# Fitting a minibinder to a bacterial thioesterase domain

The surface this binder covers combines largely nonpolar helical faces with a loop that runs into a β-strand. It belongs to a bacterial thioesterase domain-containing protein, and the binder is a helical miniprotein of 78 residues.

Target sequence: MLDAAAVQAMLTPLFPGLMGVTLTSVAPDRIVATMAVRPDLCTGGGILHGGAYMAFADTLGAVGTVVNLTDGQRTTTTDSSTKFIAGAKVGSTVTGESIALHRGRTTQVWQTMIRNDQGKLCAVVTQTQLIM

Starting binder: SDAEDLAVVERLYRRQGVRFKSAEQRRILTRHLASVAAYAARMGRDPDDEVEATYLHLVKSLGSVDEVVRVLYALEGQ

Structure prediction before any mutation:
């Protein structure tokens, strides 16, 4: 079983590590992570940038997909749709929970809910991963 | 530099006696560990120490170089 610490070590030197994504739970149907809302991830108004929400969710959906893959398979995102609901203030921490909606032979669909540290839903991202 | 990062990885392979089933397996692991070396340098850490710690951690967690490479390959498009 692929665990959170191993995946974290793979992501740390790469873009998800740059963004500060920290995996807290890795399971075949559910990925949970946190990300600190640093000033350099924010808009000029001091709230988490829409692109940062997207990149955070992209990481979780990719991790969820890879957990379910076997030898010789790889994945790429072919579609991602984001609903932006509320802001997350600079200095706070957001939590992302990604749930497998579909795990098929050639595609997987993951939906990520991102909440601020008050529990308020801030974004919902649904993404399709192609398996190759 | 790229050459310095690759030298770190090659030292690890000699130290740990790492063997590969194919050139592709070597390419995949080398690319990742070179990124760890570059990351270590940016963070002011010893690249040799960081690459070794990462390698040993991944192999212990996943059970083999084959499994480490399998997961890294799965993530190449991400």
């Amino acid at each position: 079983m692929l665990d959170a610490a191993a995946v974290q070590a793979m992501l740390t030197p790469l873009f998800p590590g740059l963004m500060g994504v920290t995996l807290t739970s890795v399971a075949p149907d559910r990925i949970v992570a946190t990300m600190a809302v640093r000033p350099d991830l924010c808009t000029g108004g001091g709230i988490l940038h829409g692109g940062a929400y997207m990149a955070f969710a992209d990481t979780l959906g990719a991790v969820g997909t890879v957990v379910n893959l076997t030898d010789g398979q790889r994945t790429t995102t072919t579609d991602s749709s984001t609903k932006f609901i509320a802001g997350a203030k600079v200095g706070s921490t957001v939590t992302g929970e990604s749930i497998a909606l579909h795990r098929g032979r050639t595609t997987q669909v993951w939906q990520t809910m991102i909440r601020n540290d008050q529990g308020k839903l801030c974004a919902v991202v649904t993404q399709t991963q192609l398996i190759m | 530099s790229d050459a310095e990062d690759l030298a770190v990885v090659e030292r690890l392979y000699r130290r740990q006696g790492v063997r590969f089933k194919s050139a592709e397996q070597r390419r995949i692991l080398t690319r990742h560990l070179a990124s760890v070396a570059a990351y270590a340098a940016r963070m002011g850490r010893d690249p040799d120490d960081e690459v070794e710690a990462t390698y040993l951690h991944l192999v212990k967690s996943l059970g083999s170089v084959d499994e480490v490479v399998r997961v890294l390959y799965a993530l190449e498009g991400q």

At the outset, the binder's second and third helices lie against the target's N-terminal region, from Leu2 to Pro13. Its fourth helix and tail reach from target Met10 and Val66 to the loop and strand spanning Leu69 to Thr77.

All structures and binding outcomes here are computed predictions, not measurements. Each step makes one or more substitutions in the current lead, meaning the best binder so far, and is judged against it.

## Step 1: His32 to Asn

Q: Could changing His32 to Asn weaken the interaction with the target?

A: Yes, it is predicted to weaken it greatly. In the binder's second helix, His32 rests against target Met10 and Pro13. Asparagine finds no lasting contact, and binder Leu62 also loses target Ala6. A small polar amide is probably a poor cover for these nonpolar residues. The starting design stays.

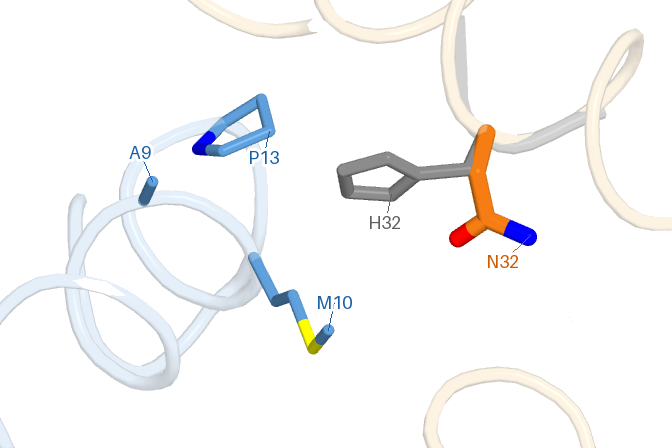
His32 to Asn near target Ala9, Met10 and Pro13, with the old side chain gray, the new one orange and target residues blue. Only one of the repeated predictions is pictured each time, with dashes for its possible hydrogen bonds; a bond that most other predictions lack is treated as absent in the text.

## Step 2: His32 to Trp

Q: Would dropping His32 to Trp from the panel mean missing a better binder?

A: Yes, keep it; it is predicted to bind better. Tryptophan still covers target Met10 and Pro13 and adds a hydrogen bond to the Met10 backbone. Its broader ring plausibly suits this patch, although binder His57 loses its hydrogen bond to target Ala5 and binder Leu62 leaves target Ala6. Trp32 joins the current lead.

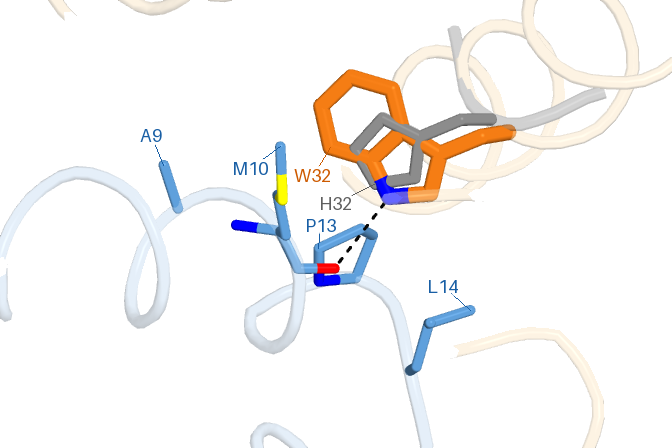
His32 to Trp beside target Met10, Pro13 and Leu14.

## Step 3: Tyr73 to Asn, Leu75 to Trp, Gln78 to Tyr

Q: Does combining Tyr73 to Asn, Leu75 to Trp and Gln78 to Tyr compromise recognition of the target?

A: Yes, predicted recognition suffers. In the fourth helix, Trp75 extends leucine's contact with target Val66 to Val7, Leu11, Ala62 and Val63. However, binder Asn73 gives up target Gly72 and Gln73 while gaining a backbone hydrogen bond to Arg74. In the tail, Tyr78 loses glutamine's hydrogen bonds to target Thr77 and settles nowhere. No single substitution can be blamed, and none is kept.

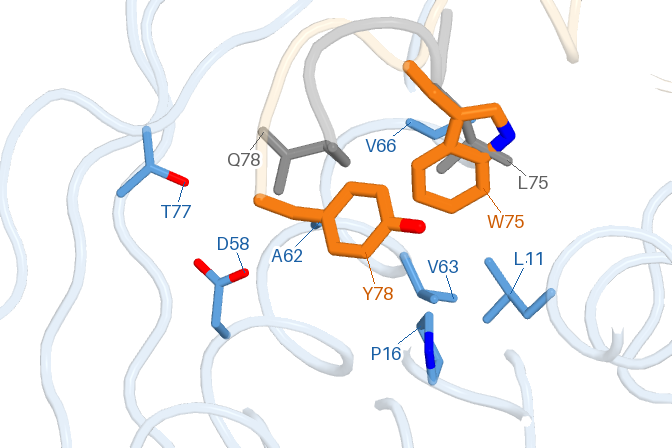
Gln78 to Tyr and Leu75 to Trp with target Leu11, Ala62, Val66 and Thr77.

## Step 4: Tyr73 to Glu

Q: What happens to binding if we go with Tyr73 to Glu?

A: Predicted binding gets weaker. Tyrosine lies along target Gly72, Gln73 and Arg74. Glutamate forms a salt bridge with Arg74 but loses Gln73, and binder Gln78 loses a hydrogen bond to target Thr77. The charge pair apparently cannot replace the ring's broad contact, so Tyr73 stays.

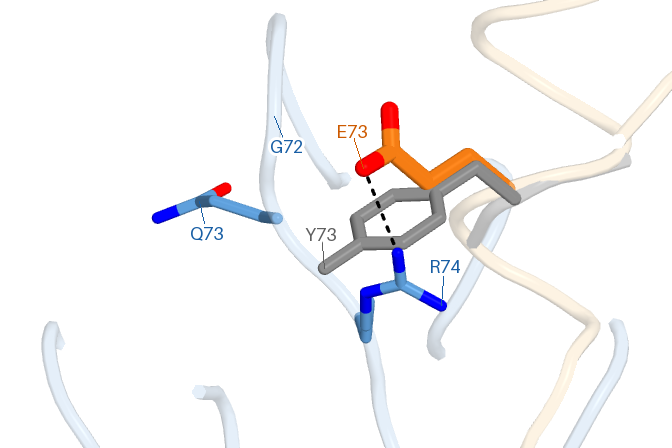
Tyr73 to Glu against target Gly72, Gln73 and Arg74.

## Step 5: Arg70 to Phe

Q: Can the Arg70 to Phe variant out-bind the current lead?

A: No, it is predicted to fall short. From the fourth helix, Arg70 makes a salt bridge with target Asp71 and a hydrogen bond to the backbone of target Leu69. Phenylalanine leans on Leu69, Thr70 and Asp71 but offers neither interaction, which suggests that this loop prefers a polar partner. Arg70 stays.

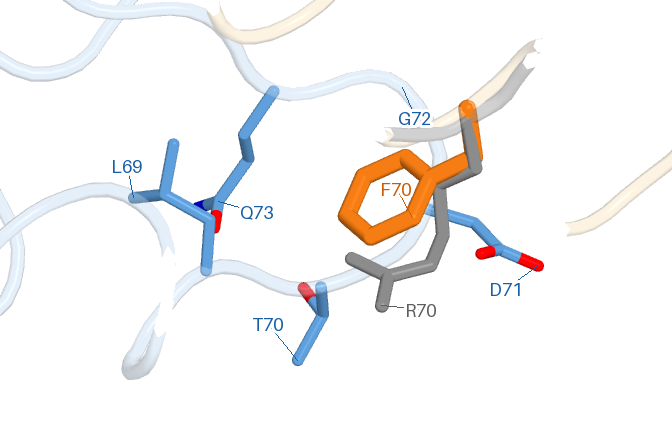
Arg70 to Phe beside target Leu69, Thr70 and Asp71.

## Step 6: Tyr73 to Thr, Gly77 to Lys, Gln78 to Asn

Q: Could Tyr73 to Thr, Gly77 to Lys and Gln78 to Asn together weaken the interaction?

A: Yes, the modelled interaction is far weaker. Binder Thr73 holds only target Arg74. Binder Lys77 reaches target Arg74 and Met132, with a backbone hydrogen bond to Thr76. The shorter Asn78 hydrogen-bonds to target Thr77 and Gln129 but loses Ala62 and the Thr77 backbone. The losses may outweigh the gains, though their shares cannot be separated. The set is discarded.

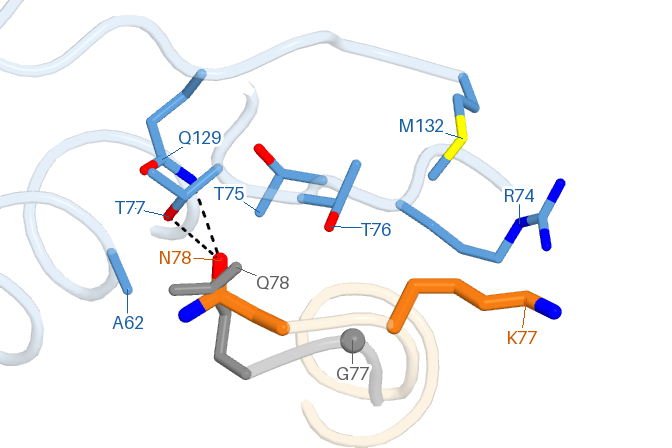
Gln78 to Asn and Gly77 to Lys with target Arg74, Thr77, Gln129 and Met132.

## Step 7: Ala74 to Val

Q: If we leave out Ala74 to Val, do we miss a better binder?

A: No, drop it; predicted binding declines sharply. Binder Ala74 sits against target Val66 and makes a backbone-to-backbone hydrogen bond with target Thr75. Valine gains target Leu69 but loses that bond. Binder Tyr73 also leaves target Gln73, and binder Gln78 loses its bonds to target Thr77. The extra bulk probably keeps the helix end from seating against the strand.

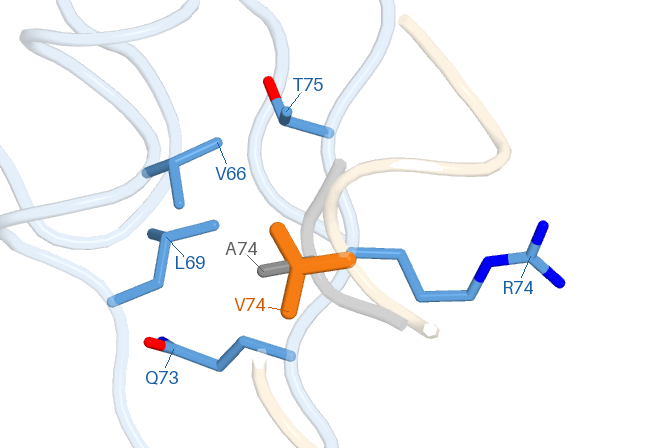
Ala74 to Val near target Val66, Leu69 and Thr75.

## Step 8: Trp32 to Ile, Arg70 to Trp, Val71 to Leu

Q: Do Trp32 to Ile, Arg70 to Trp and Val71 to Leu jointly compromise recognition?

A: Yes, predicted recognition is severely compromised. The original residues provide a ring over target Met10, a salt bridge to target Asp71 and packing against target Leu2 and Met10. The variant cannot be placed reliably on the target, so there are no trustworthy new contacts to explain the result. The current lead stands.

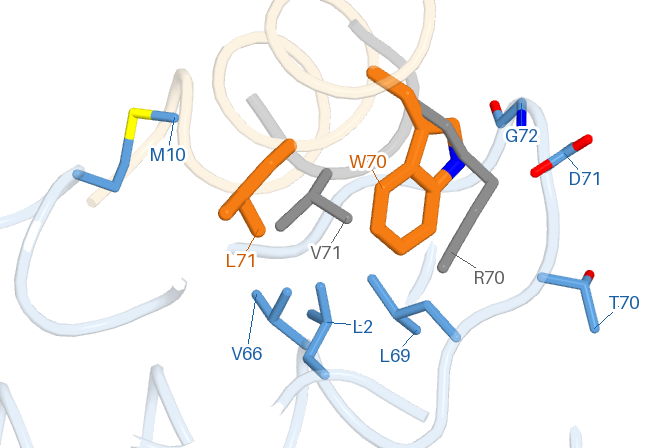
Arg70 to Trp and Val71 to Leu with target Leu2, Met10 and Asp71.

## Step 9: Val36 to Ala, Tyr73 to Gln, Gln78 to Tyr

Q: What happens to binding with Val36 to Ala, Tyr73 to Gln and Gln78 to Tyr?

A: It is expected to weaken. This time binder Tyr78 settles among target Pro16, Asp58, Thr59 and Ala62, hydrogen-bonding to Thr59, and binder Gly77 gains a backbone bond to target Thr76. Yet the bonds to target Thr77 vanish, binder Ala36 only grazes target Pro13, and binder Gln73 retains just target Arg74. Any of these losses could contribute, and nothing is carried forward.

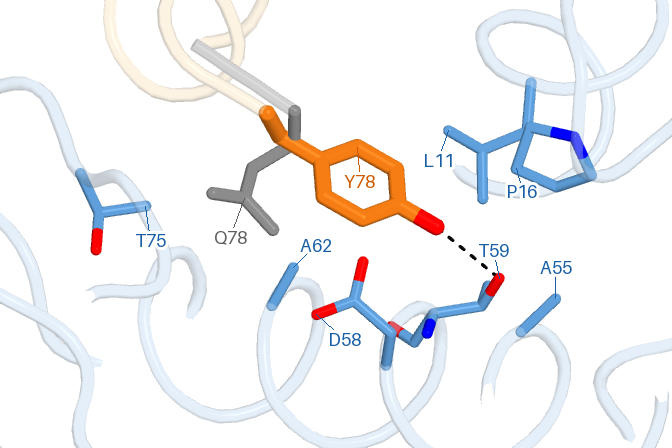
Gln78 to Tyr among target Pro16, Asp58, Thr59 and Ala62.

## Step 10: Arg70 to His

Q: Can the Arg70 to His variant out-bind the current lead?

A: No, the prediction is a tie. Histidine gives up the salt bridge and the bond to target Leu69, but still touches target Asp71 and hydrogen-bonds to it. Set beside phenylalanine, this suggests that a polar link to Asp71 matters more than a full charge. Arg70 is retained.

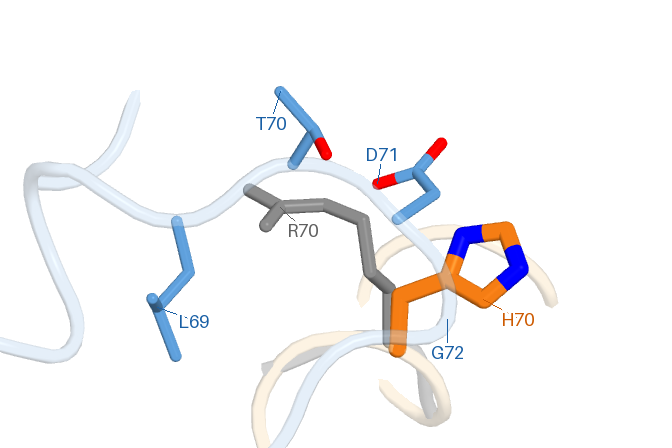
Arg70 to His beside target Leu69 and Asp71.

## Step 11: Tyr73 to Arg

Q: How does Tyr73 to Arg look for binding?

A: Poor; computed binding deteriorates. Like glutamate, arginine touches target Gly72 and Arg74 but misses Gln73. Since both charges fare worse, the missing ring is a likelier cause than repulsion from Arg74 alone. Tyr73 stays.

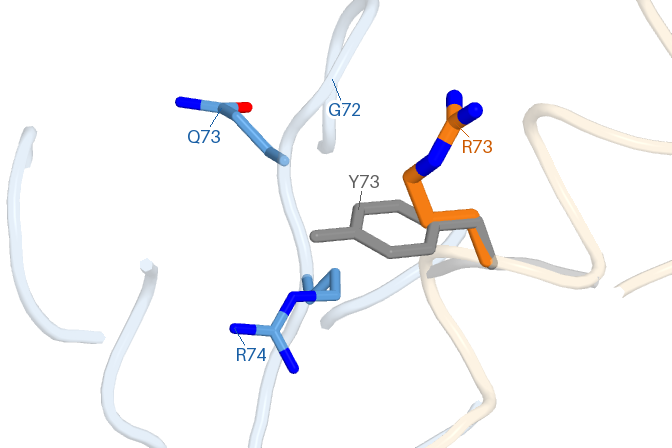
Tyr73 to Arg against target Gly72, Gln73 and Arg74.

## Step 12: Trp32 to Phe

Q: Could Trp32 to Phe weaken the interaction with the target?

A: Unlikely; it is predicted to stay similar. Phenylalanine covers target Met10 and Pro13 without tryptophan's hydrogen bond to the Met10 backbone. That bond therefore seems dispensable, with hydrophobic ring packing doing most of the work. The current lead keeps Trp32.

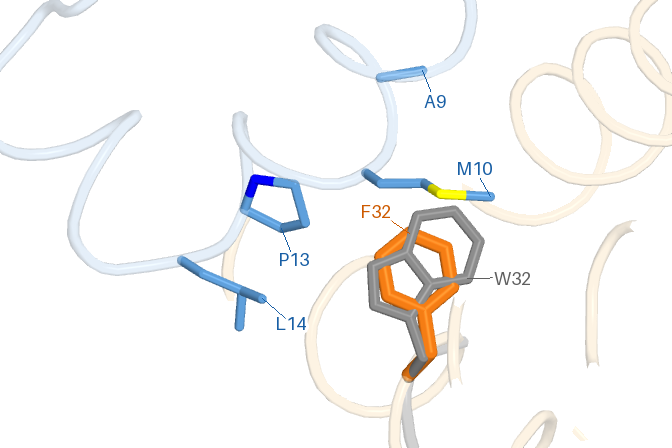
Trp32 to Phe beside target Met10, Pro13 and Leu14.

## Step 13: Leu75 to Phe

Q: Would dropping Leu75 to Phe mean missing a better binder?

A: Yes, keep it; modelled binding improves. Where leucine rests only on target Val66, phenylalanine also reaches Val7 and Val63, and binder Gly77 gains a backbone hydrogen bond to target Thr76. The larger ring probably fills the nonpolar space between the target's helices more completely. Phe75 joins Trp32 in the current lead.

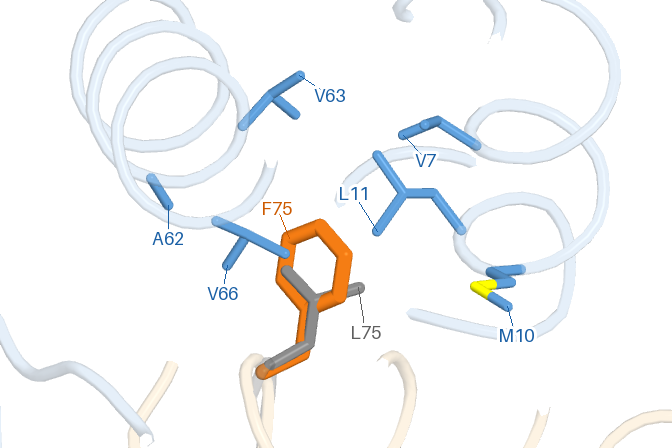
Leu75 to Phe among target Val7, Val63 and Val66.

## Step 14: His57 to Tyr, Val68 to Leu, Gly77 to Leu

Q: Does combining His57 to Tyr, Val68 to Leu and Gly77 to Leu compromise recognition?

A: No, predicted recognition improves. In the third helix, Tyr57 settles on target Ala9, which histidine only brushes. Binder Leu68, like valine, hardly reaches target Met10. Binder Leu77 trades glycine's backbone hydrogen bond for packing against target Arg74, Thr76 and Met132.

Binder Leu58 and Leu62 also gain target Ala9 and Met10 respectively, while binder Gln78 loses a bond to target Gln129. Broader packing may explain the gain, but the credit belongs to the set. All three enter the current lead.

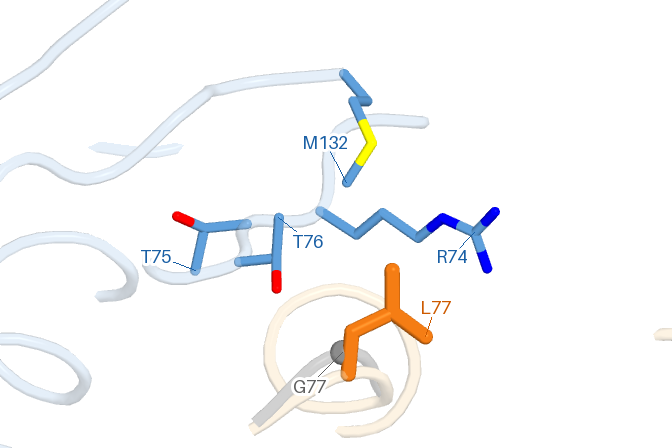
Gly77 to Leu near target Arg74, Thr76 and Met132.

## Step 15: Tyr73 to Pro

Q: What happens to binding if we go with Tyr73 to Pro?

A: It is predicted to get much weaker. Proline keeps none of tyrosine's contacts with target Gly72, Gln73 and Arg74, and its lack of a backbone NH may distort the fourth helix. Binder Arg70 loses its bond to target Leu69, and binder Leu62 leaves target Met10. Extra packing by binder Tyr57 and Phe75 does not compensate, so Tyr73 stays.

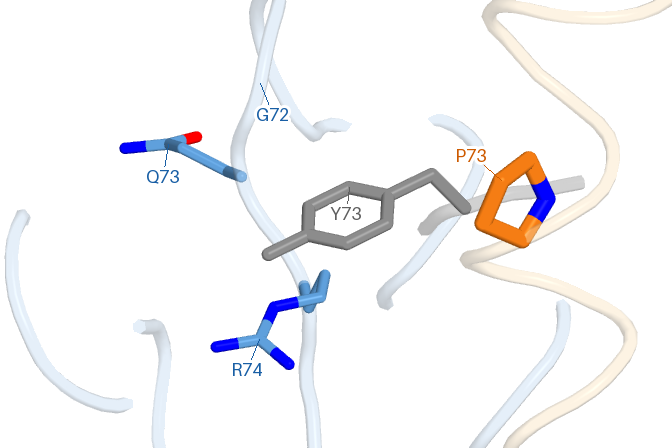
Tyr73 to Pro with target Gly72, Gln73 and Arg74.

## Step 16: Trp32 to Thr

Q: Can the Trp32 to Thr variant out-bind the current lead?

A: No, its computed binding falls short. Tryptophan's packing and hydrogen bond at target Met10 disappear, and threonine makes no stable contact. Binder Leu62 also loses Met10, although binder Phe75 picks it up. Like asparagine, threonine is probably too small and polar here. Trp32 stays.

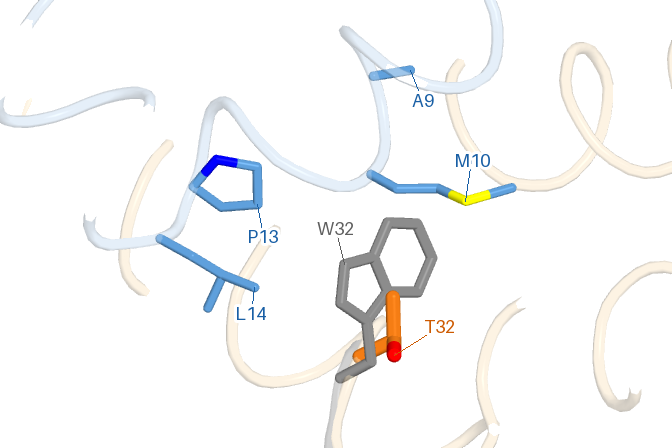
Trp32 to Thr near target Ala9, Met10 and Pro13.

## Step 17: Leu77 to Gln

Q: How does Leu77 to Gln look for binding?

A: Unremarkable, with predicted binding roughly unchanged. Glutamine only skims target Arg74, Thr76 and Met132, while binder Tyr57 gains target Ala5. Leucine's packing thus appears inessential and may not explain the gain in step 14. Leu77 remains in the current lead.

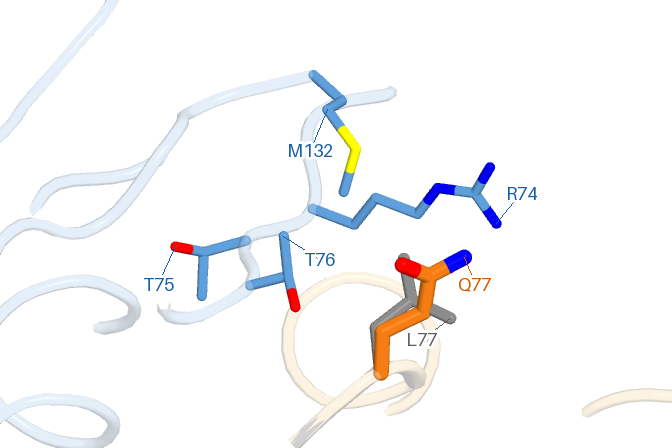
Leu77 to Gln near target Arg74, Thr76 and Met132.

## Step 18: Ala74 to Tyr

Q: Could Ala74 to Tyr weaken the interaction with the target?

A: Yes, it is expected to weaken it. Tyrosine keeps alanine's contacts with target Val66 and Thr75, adds Leu69 and Thr70, and hydrogen-bonds to the Asp71 backbone. However, binder Arg70 loses its bond to target Leu69, and binder Phe75 leaves target Val7. As with valine, added bulk seems to unsettle neighbouring interactions. Ala74 stays.

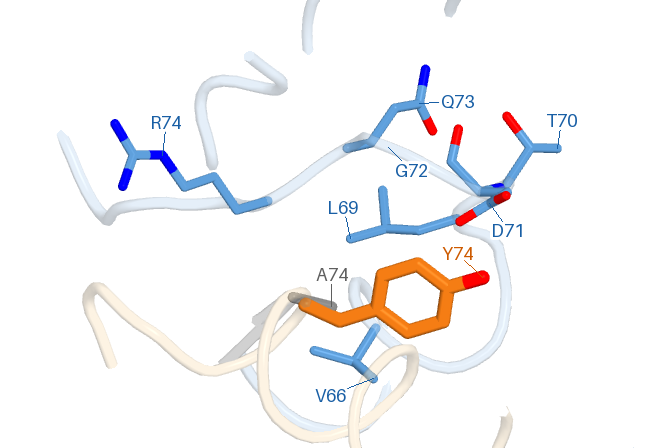
Ala74 to Tyr beside target Val66, Leu69, Asp71 and Thr75.

## What this target wants from a binder

The best design comes from step 14 and carries His32 to Trp, His57 to Tyr, Val68 to Leu, Leu75 to Phe and Gly77 to Leu. It is predicted to bind far better than the start, with a confidently modelled interface.

Final binder: SDAEDLAVVERLYRRQGVRFKSAEQRRILTRWLASVAAYAARMGRDPDDEVEATYLYLVKSLGSVDELVRVLYAFELQ

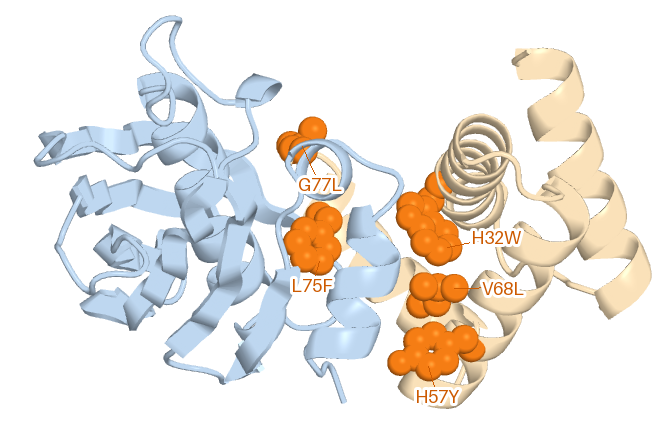
The whole final complex, with the target pale blue, the binder pale orange and side chains that differ from the start as orange spheres.

The predictions favor aromatic rings at three binder positions: Trp or Phe at 32 over target Met10, Tyr at 73 along target Gly72 to Arg74, and Phe at 75 against target Val7, Val63 and Val66. They also favor a small Ala at 74, where the backbone meets target Thr75, and Arg or His at 70 as a polar partner for target Asp71.

Binder position 77 accepts Leu or Gln. Binder Tyr57 and Leu68 are supported only as part of a set, and Gln78, which bonds to target Thr77, seems worth keeping but is never changed alone.

The predictions disfavor small polar residues at binder position 32, a purely nonpolar ring at 70, charges or proline at 73, and bulk at 74, even when that bulk brings new contacts.